A leucine juts from a helix of our target, odorant binding protein 3 from Cucujiformia beetles, and both helices of a 63-residue minibinder settle around it. We will mutate that binder and see how the interface responds. Every structure and every change in binding here is a computed prediction, with no measurement behind it.

Here is the target: MATGKVFVYFFVVLFLSEQSVSRMTEKQLAAAVKLVRNMCLSKEKAKLEEVDKMHEGNWDIDHKTQCYMWCVLSQYKLIGKPNHFDRESANIQVDTLLPESMHDYVVGCLDKCENAATNFDDKCVAAYEYAKCLYFCNPKEYFLP

And here is the starting binder: NMDWTFTPKSEEDRQEQLRSLRKLREYGTAKIAADGGTPKPKNFFNNEMMEVIRKDIEELEAM

The predicted pose of the binder on its target:
């Protein structure tokens, strides 16, 4: 009885582990972040110096770099119509891309920030407001490029 | 804190970045296949992203 229950538990744990393999590792996430950064620097002609200010906690950035943030959020499928945060898509990205260890964190910040934007006439300003909220929700764990 | 520069700091780091990108390419290829060969609209691994992955691999290989 006890030996059989231990075997069943062990196989169940192995199957659960197999399901989690479909998500990125931390190193793969870092690689994906680099891809999005390079793409959006090129597309928006943004300067790395302005982007670096945000990671240092300085969100007094120029409009071109706000448009860079729009590009970043768009690549992660986080912006929908019209320039509003797409929470349904954000949930998909969390479930399919992020390591399980990040899920509670990111979901908590999405709950806090999904309505952070107030100006939707300028897509870049809207994206900036969302990204700024996400940064200050948890600066240490902020991973957007 | 993540290193936001991503410039390889050594040959070992360059190879680790390459391994990660190649795994990401494999993963993205599988996600596109699961979508039936055409990425669904909310799939992070769309055709443009897969091309950026290929380009970044080429850049690191050329270093």
């Amino acid at each position: 009885m006890a030996t059989g229950k231990v075997f069943v538990y062990f196989f169940v744990v192995l199957f659960l582990s197999e399901q989690s393999v479909s998500r990125m590792t931390e190193k793969q996430l870092a690689a994906a972040v680099k891809l999005v950064r390079n793409m959006c620097l090129s597309k928006e002609k943004a300067k790395l110096e302005e982007v670096d200010k945000m990671h240092e906690g300085n969100w007094d950035i120029d409009h071109k770099t706000q448009c860079y943030m729009w590009c970043v959020l768009s690549q992660y499928k986080l912006i929908g119509k019209p320039n509003h945060f797409d929470r349904e898509s954000a949930n998909i990205q969390v479930d399919t891309l992020l390591p399980e260890s990040m899920h509670d964190y990111v979901v908590g910040c999405l709950d806090k920030c999904e309505n952070a934007a107030t100006n939707f006439d300028d897509k870049c300003v809207a994206a900036y407001e969302y990204a700024k909220c996400l940064y200050f929700c948890n600066p240490k764990e902020y991973f957007l490029p | 804190n993540m290193d936001w520069t991503f410039t390889p700091k050594s040959e070992e780091d360059r190879q680790e970045q390459l391994r990660s990108l190649r795994k990401l390419r494999e993963y993205g290829t599988a996600k596109i296949a699961a979508d039936g060969g055409t990425p669904k609209p909310k799939n992070f691994f769309n055709n443009e992203m897969m091309e950026v992955i290929r380009k970044d691999i080429e850049e690191l290989e050329a270093m």

That leucine is the target's L35. Beyond it, the binder's opening loop lays W4 against the target's C-terminal end, while the loop between its helices sets F44 among hydrophobic target side chains. Each step makes one mutation in the best design so far, which we call the reference, and is judged against it.

We begin in the binder's first helix, with Y to L at position 27. The tyrosine rests on target S22 and M24 and hydrogen-bonds to the backbone of S22 and T96. The variant ranks higher and becomes the reference. Leucine only grazes S22 and M24, but binder K31 now bonds to the target's T96 backbone and lies against L97. Removing the ring may give that lysine room.

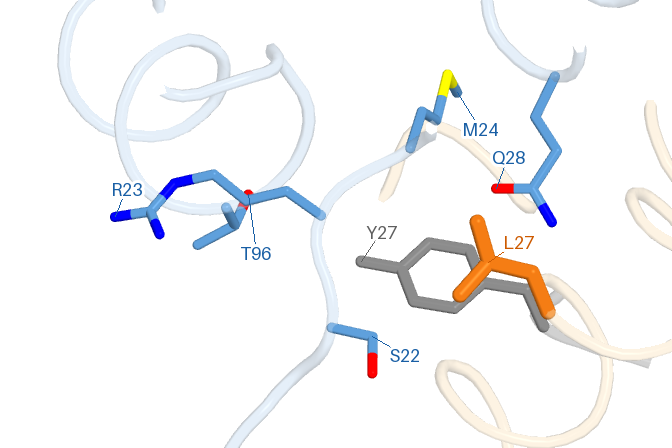
Y to L at position 27, with the old side chain gray, the new one orange, and target residues, including S22, M24 and T96, blue. Here and below, any dashes link polar atoms that lie close in one sampled model; the text follows the consensus of the predictions, so the two can differ.

A turn earlier comes L to P at position 24, where leucine nestles among target M24, Q28, A31 and A32. Computed binding goes down sharply. Proline holds no steady contact, and the binder shifts on the target. It probably costs twice, removing a hydrophobic anchor and disturbing the helix, since it has no backbone NH to donate.

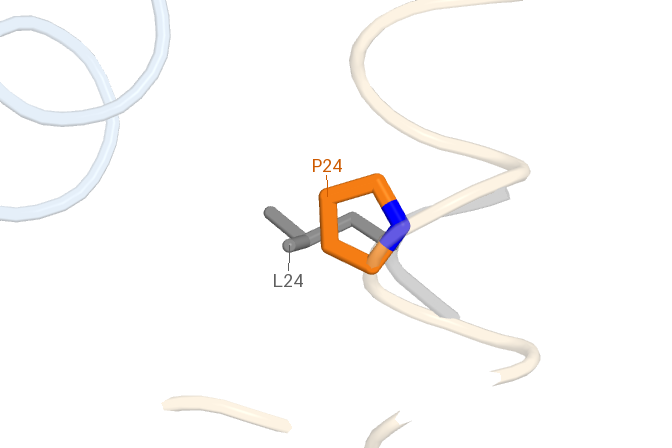
L to P at position 24, with the old binder laid onto the new pose and no target residue near enough to draw.

In the opening loop we try F to S at position 6. In the current reference, this ring leans on target N38. The mutation is predicted to weaken binding. Serine finds no lasting partner, binder M2 leaves target A30 and V33, and binder D3 loses its backbone hydrogen bond to target K34. A contact here may help hold the whole loop down.

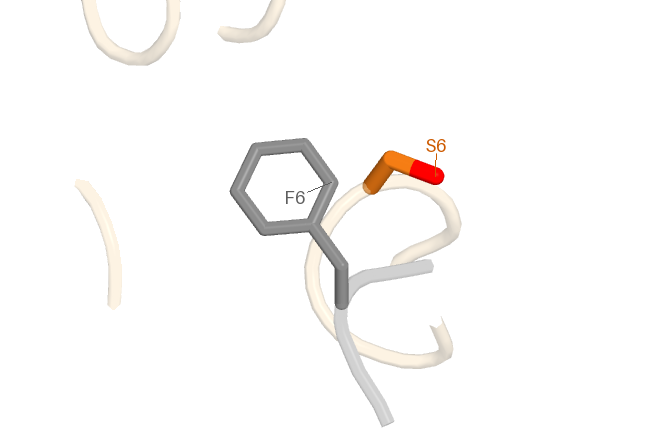
F to S at position 6, with the old binder overlaid on the new pose and no target residue in drawing range.

Over in the second helix, take V to A at position 52, whose valine touches target L35 and M39. This variant is expected to be a stronger binder, and we carry it forward. Alanine keeps only M39, and the backbone bond from binder D3 to target K34 disappears. The contacts don't explain the gain, though alanine's greater preference for helices could contribute.

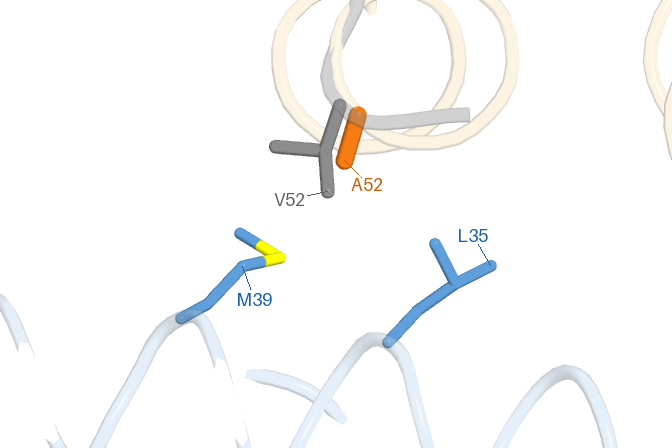
V to A at position 52, beside target L35 and M39.

Next is K to H at position 42, in the connecting loop. Lysine forms a salt bridge with target D86, touches S89 and makes a backbone hydrogen bond to Q93. Computed binding hardly moves, so the reference stays. Histidine keeps the Q93 bond and trades the other contacts for target I92, suggesting that the salt bridge is dispensable.

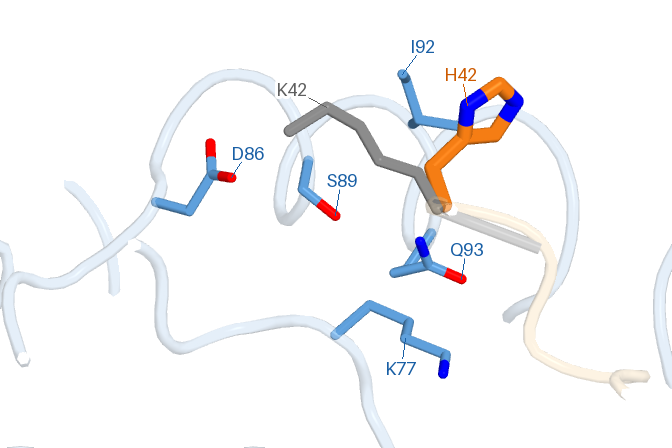
K to H at position 42, with target D86, S89, I92 and Q93.

What about S to L at position 20? This serine in the first helix just brushes target K27, Q28 and A31. The variant ranks lower. Leucine settles against target K27, binder E16 stops packing there, and binder R19 ends up close to that same positive charge. A greasy side chain may disturb this polar patch without offering much in return.

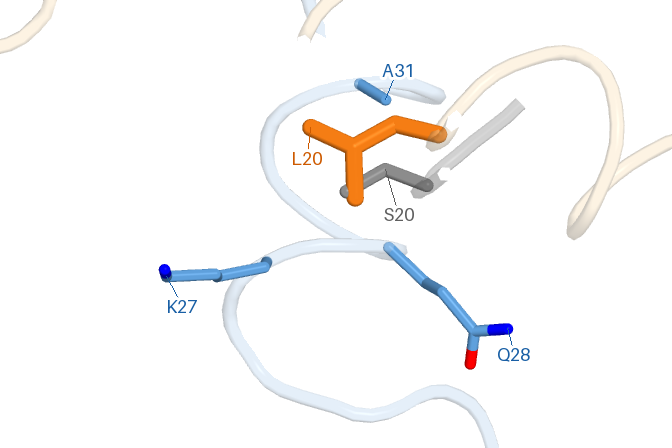
S to L at position 20, facing target K27, Q28 and A31.

Now consider K to N at position 31, the lysine that reaches the target's T96 backbone and L97. Predicted binding weakens greatly. The binder adopts a different pose, asparagine meets target E18, and binder W4 loses its contacts with target H55 and the backbone bond to R37. Asparagine is likely too short to span the gap that lysine crosses.

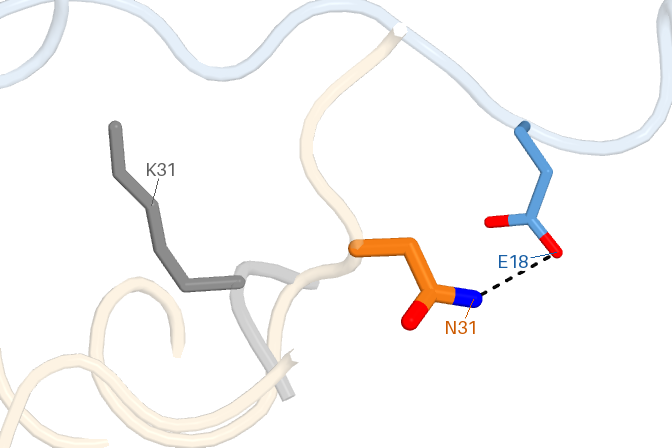
K to N at position 31, near target E18, with the old binder laid onto the new pose.

Back in the connecting loop, we make N to Y at position 46, where asparagine only skims target K77. The result ranks far lower. The prediction cannot place this binder reliably, so we have no new contacts to interpret. Perhaps the loop needs a compact residue to keep its shape, as asparagine often suits tight turns.

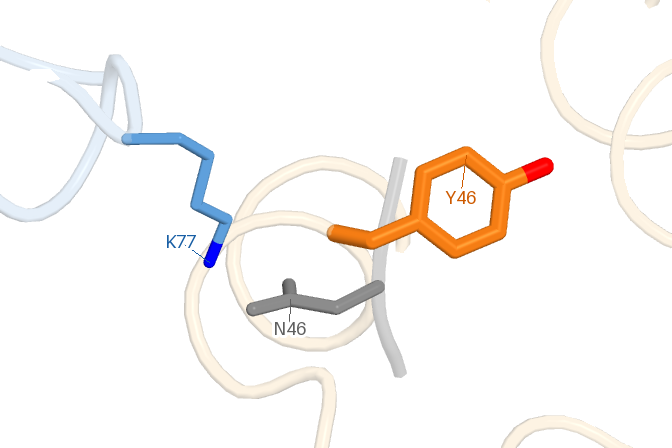
N to Y at position 46, near target K77, with the variant laid onto the earlier design's pose.

We return to the opening loop for F to D at position 6, whose ring lies on target K34 in this reference. Predicted binding is about the same, and we keep phenylalanine. Aspartate forms a salt bridge with K34. Recalling serine, we can infer that this position needs some hold on the target, whether through packing or charge.

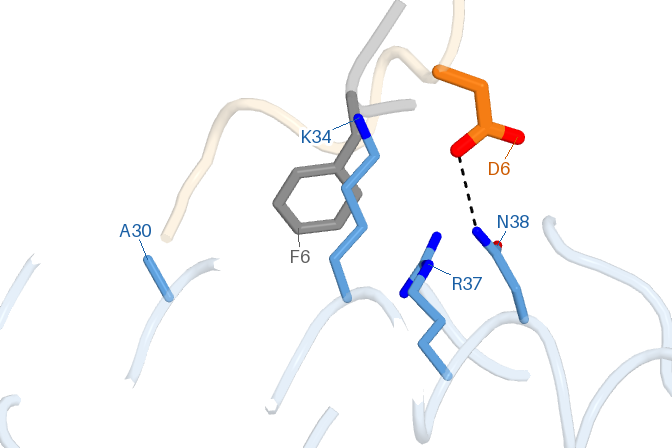
F to D at position 6, with target A30, K34, R37 and N38.

The next step is S to E at position 20, again replacing light contact with target K27, Q28 and A31. It ranks about level with the reference. Like leucine, glutamate packs against target K27 in place of binder E16. Its negative charge may suit that lysine well enough to offset the exchange, which leucine could not do.

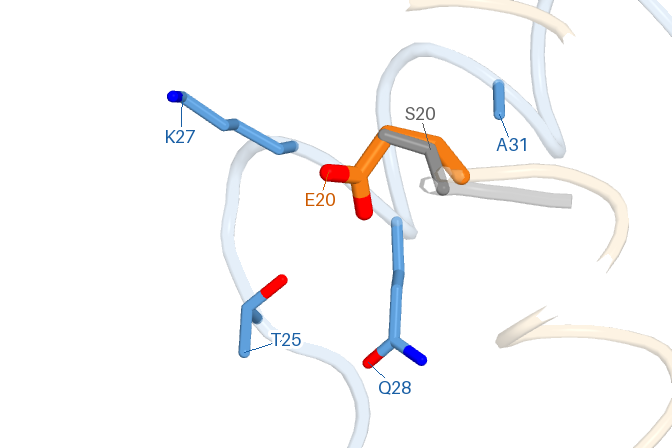
S to E at position 20, with target T25, K27, Q28 and A31.

Further along the first helix is A to Y at position 30, an alanine with no stable target contact. Computed binding falls steeply. Tyrosine scarcely reaches target V21, while the pose changes and binder L24 comes away from target M24 and Q28. The likely trouble is bulk that the original arrangement cannot accommodate.

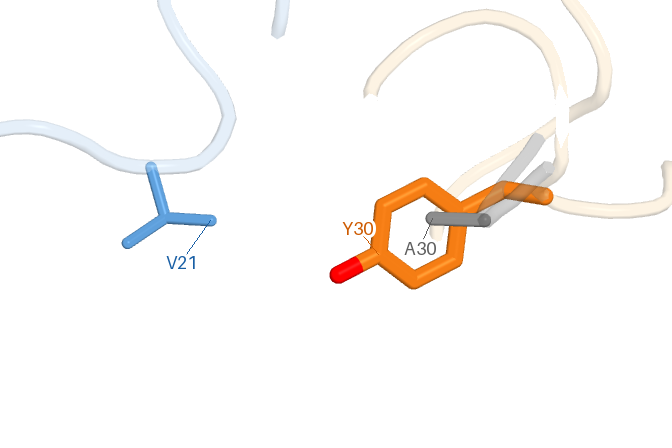
A to Y at position 30, near target V21, with the old binder overlaid on the new pose.

Next door we try K to E at position 31, reversing the charge that sits by target T96 and L97. We expect a much weaker binder from this prediction. Glutamate has no steady partner, and the binder moves. Both replacements here are shorter than lysine and lack its positive tip, so reach and hydrogen-bond donation to the target backbone probably matter together.

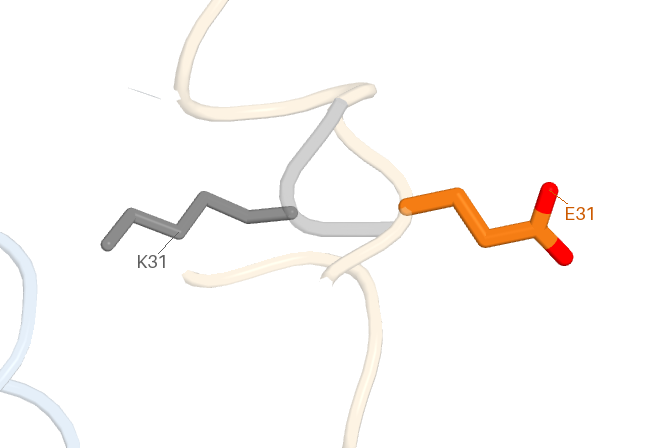
K to E at position 31, with the old binder laid onto the new pose and no target residue close enough to show.

Now take W to Y at position 4. Tryptophan contacts target V33, R37, H55 and P145, with a backbone hydrogen bond to R37. This mutation is predicted to weaken binding. Tyrosine retains only the packing against R37. Being aromatic is apparently not enough, and it may take the broad double ring to bridge the target's helix and its C-terminal end.

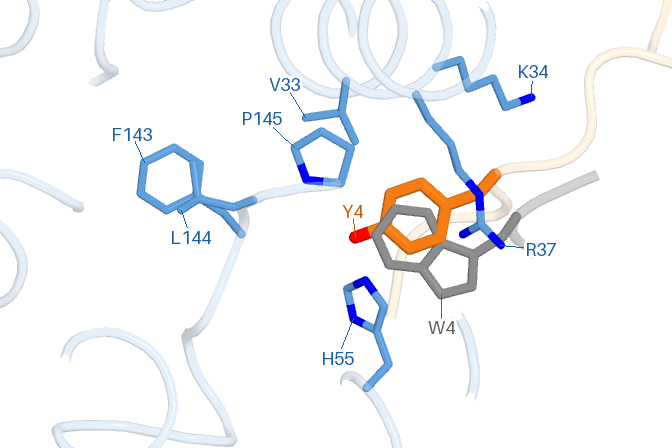
W to Y at position 4, among target residues including V33, R37, H55 and P145.

On the second helix comes D to W at position 56. Aspartate pairs with target K34 and touches L35. The ranking is essentially unchanged. Tryptophan keeps L35 but gives up the salt bridge; meanwhile binder T5 gains a backbone bond to target K34, and binder W4 loses its own to target R37. These changes may roughly cancel.

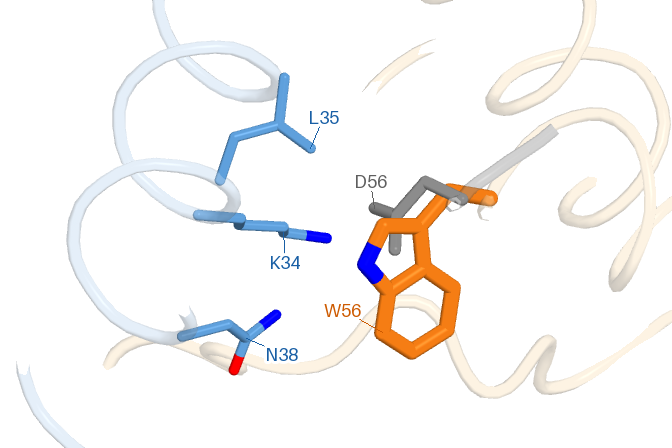
D to W at position 56, beside target K34, L35 and N38.

We revisit the first helix with L to R at position 24, replacing the contact with target M24, Q28, A31 and A32. The variant ranks far below the reference. Arginine merely brushes target A32 and L35 in a shifted pose. Since arginine is comfortable in helices, this result and the proline one together point to a need for snug hydrophobic packing.

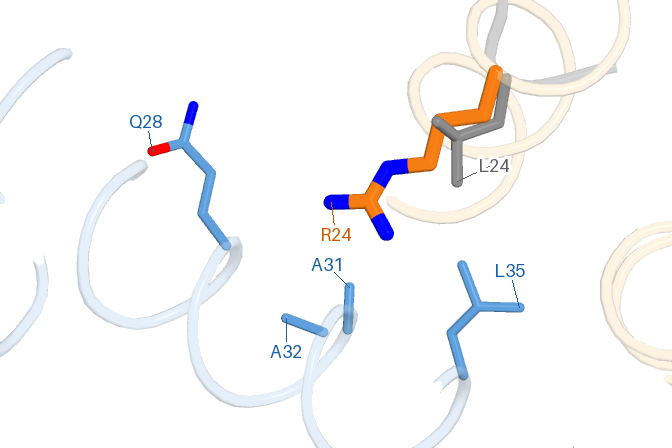
L to R at position 24, with target Q28, A31, A32 and L35, and the old binder laid onto the new pose.

Then there is E to L at position 16, where glutamate lies along target K27 and forms a salt bridge with it. Computed binding goes down. Leucine makes only glancing contact with that lysine, and binder F45 loses target M24. As at position 20, an acid seems a better neighbour for the target's K27 than a hydrocarbon.

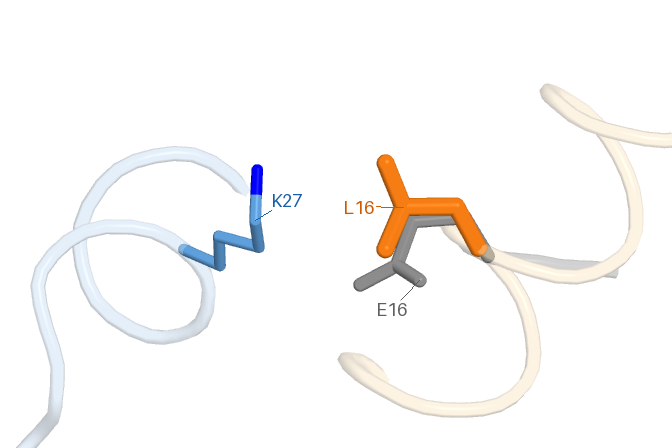
E to L at position 16, opposite target K27.

Our next mutation is K to N at position 42, the lysine that meets target D86, S89 and Q93. It leaves predicted binding about where it was. Asparagine preserves just the backbone bond to Q93. All three residues seen here share that bond, so the main chain may matter more than the side chain.

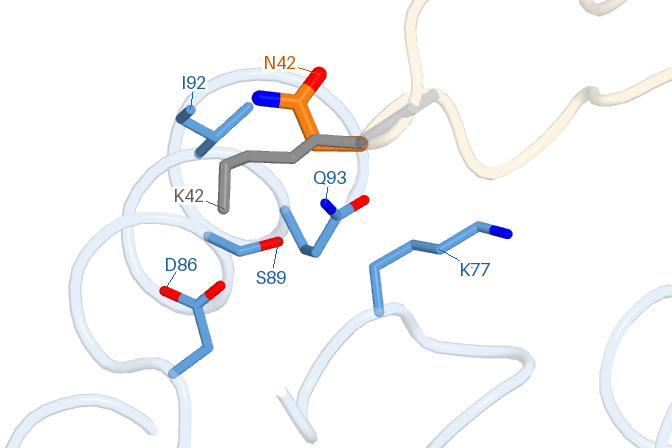
K to N at position 42, with target K77, D86, S89, I92 and Q93.

In the same loop we make N to W at position 46, starting from that faint touch on target K77. The predicted loss of binding is large. Tryptophan grazes target L97, binder F44 and F45 both leave target M24, and binder E48 loses its salt bridge to target K43. As may be true of tyrosine, a big ring probably distorts the loop and unseats its neighbours.

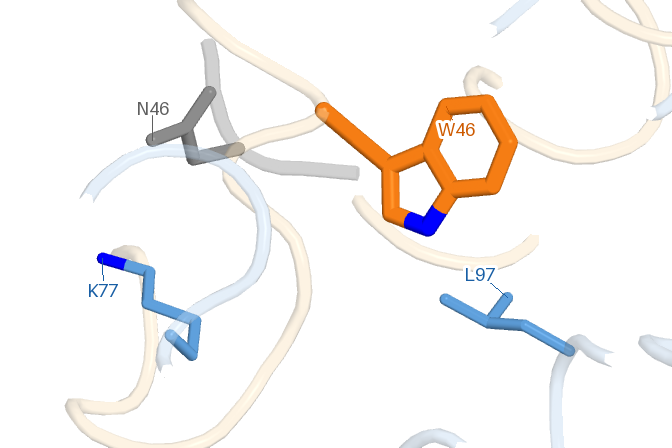
N to W at position 46, with target K77 and L97.

Back at the opening loop, we try T to D at position 5, where threonine has no consistent target contact. The variant ranks higher and becomes the reference. Aspartate has no steady partner either, so direct contacts offer no explanation. One possibility is a longer-range attraction to the target's positive K34 and R37.

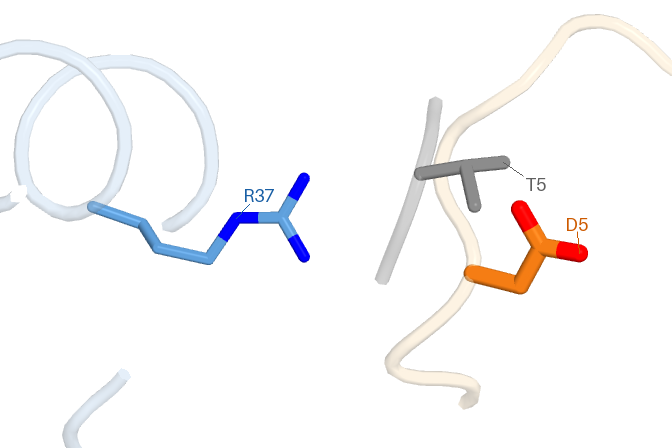
T to D at position 5, near target R37.

That gives us the best design of the series, which combines Y to L at position 27, V to A at position 52 and T to D at position 5. It is expected to be a much stronger binder than the start, and its interface is predicted with confidence.

Its sequence is: NMDWDFTPKSEEDRQEQLRSLRKLRELGTAKIAADGGTPKPKNFFNNEMMEAIRKDIEELEAM

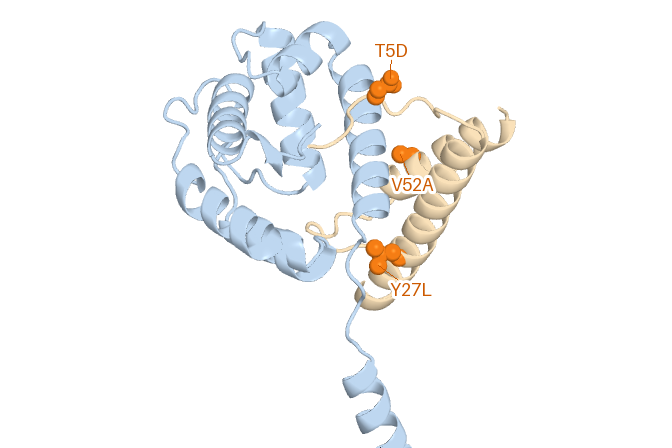
The whole final complex, with the target pale blue, the binder pale orange, and the side chains that differ from the start as orange spheres.

So what does this target want? On the binder, the predictions favor tryptophan at position 4, leucine at 24 and a long, positive lysine at 31. They favor glutamate at 16, facing target K27, and either a ring or an acid at 6, facing target K34. Binder L21, F44, F45, M49 and I53 supply further hydrophobic packing in the model, although no step tests them.

Around those contacts, the predictions prefer leucine to tyrosine at binder position 27, alanine to valine at 52 and aspartate to threonine at 5, while 42 and 56 tolerate the changes tried. They advise against proline or arginine at 24, shorter side chains at 31, serine at 6 and leucine at 16 or 20. They also strongly disfavor large aromatic rings at 30 and 46, where having little contact with the target does not seem to mean having room to spare.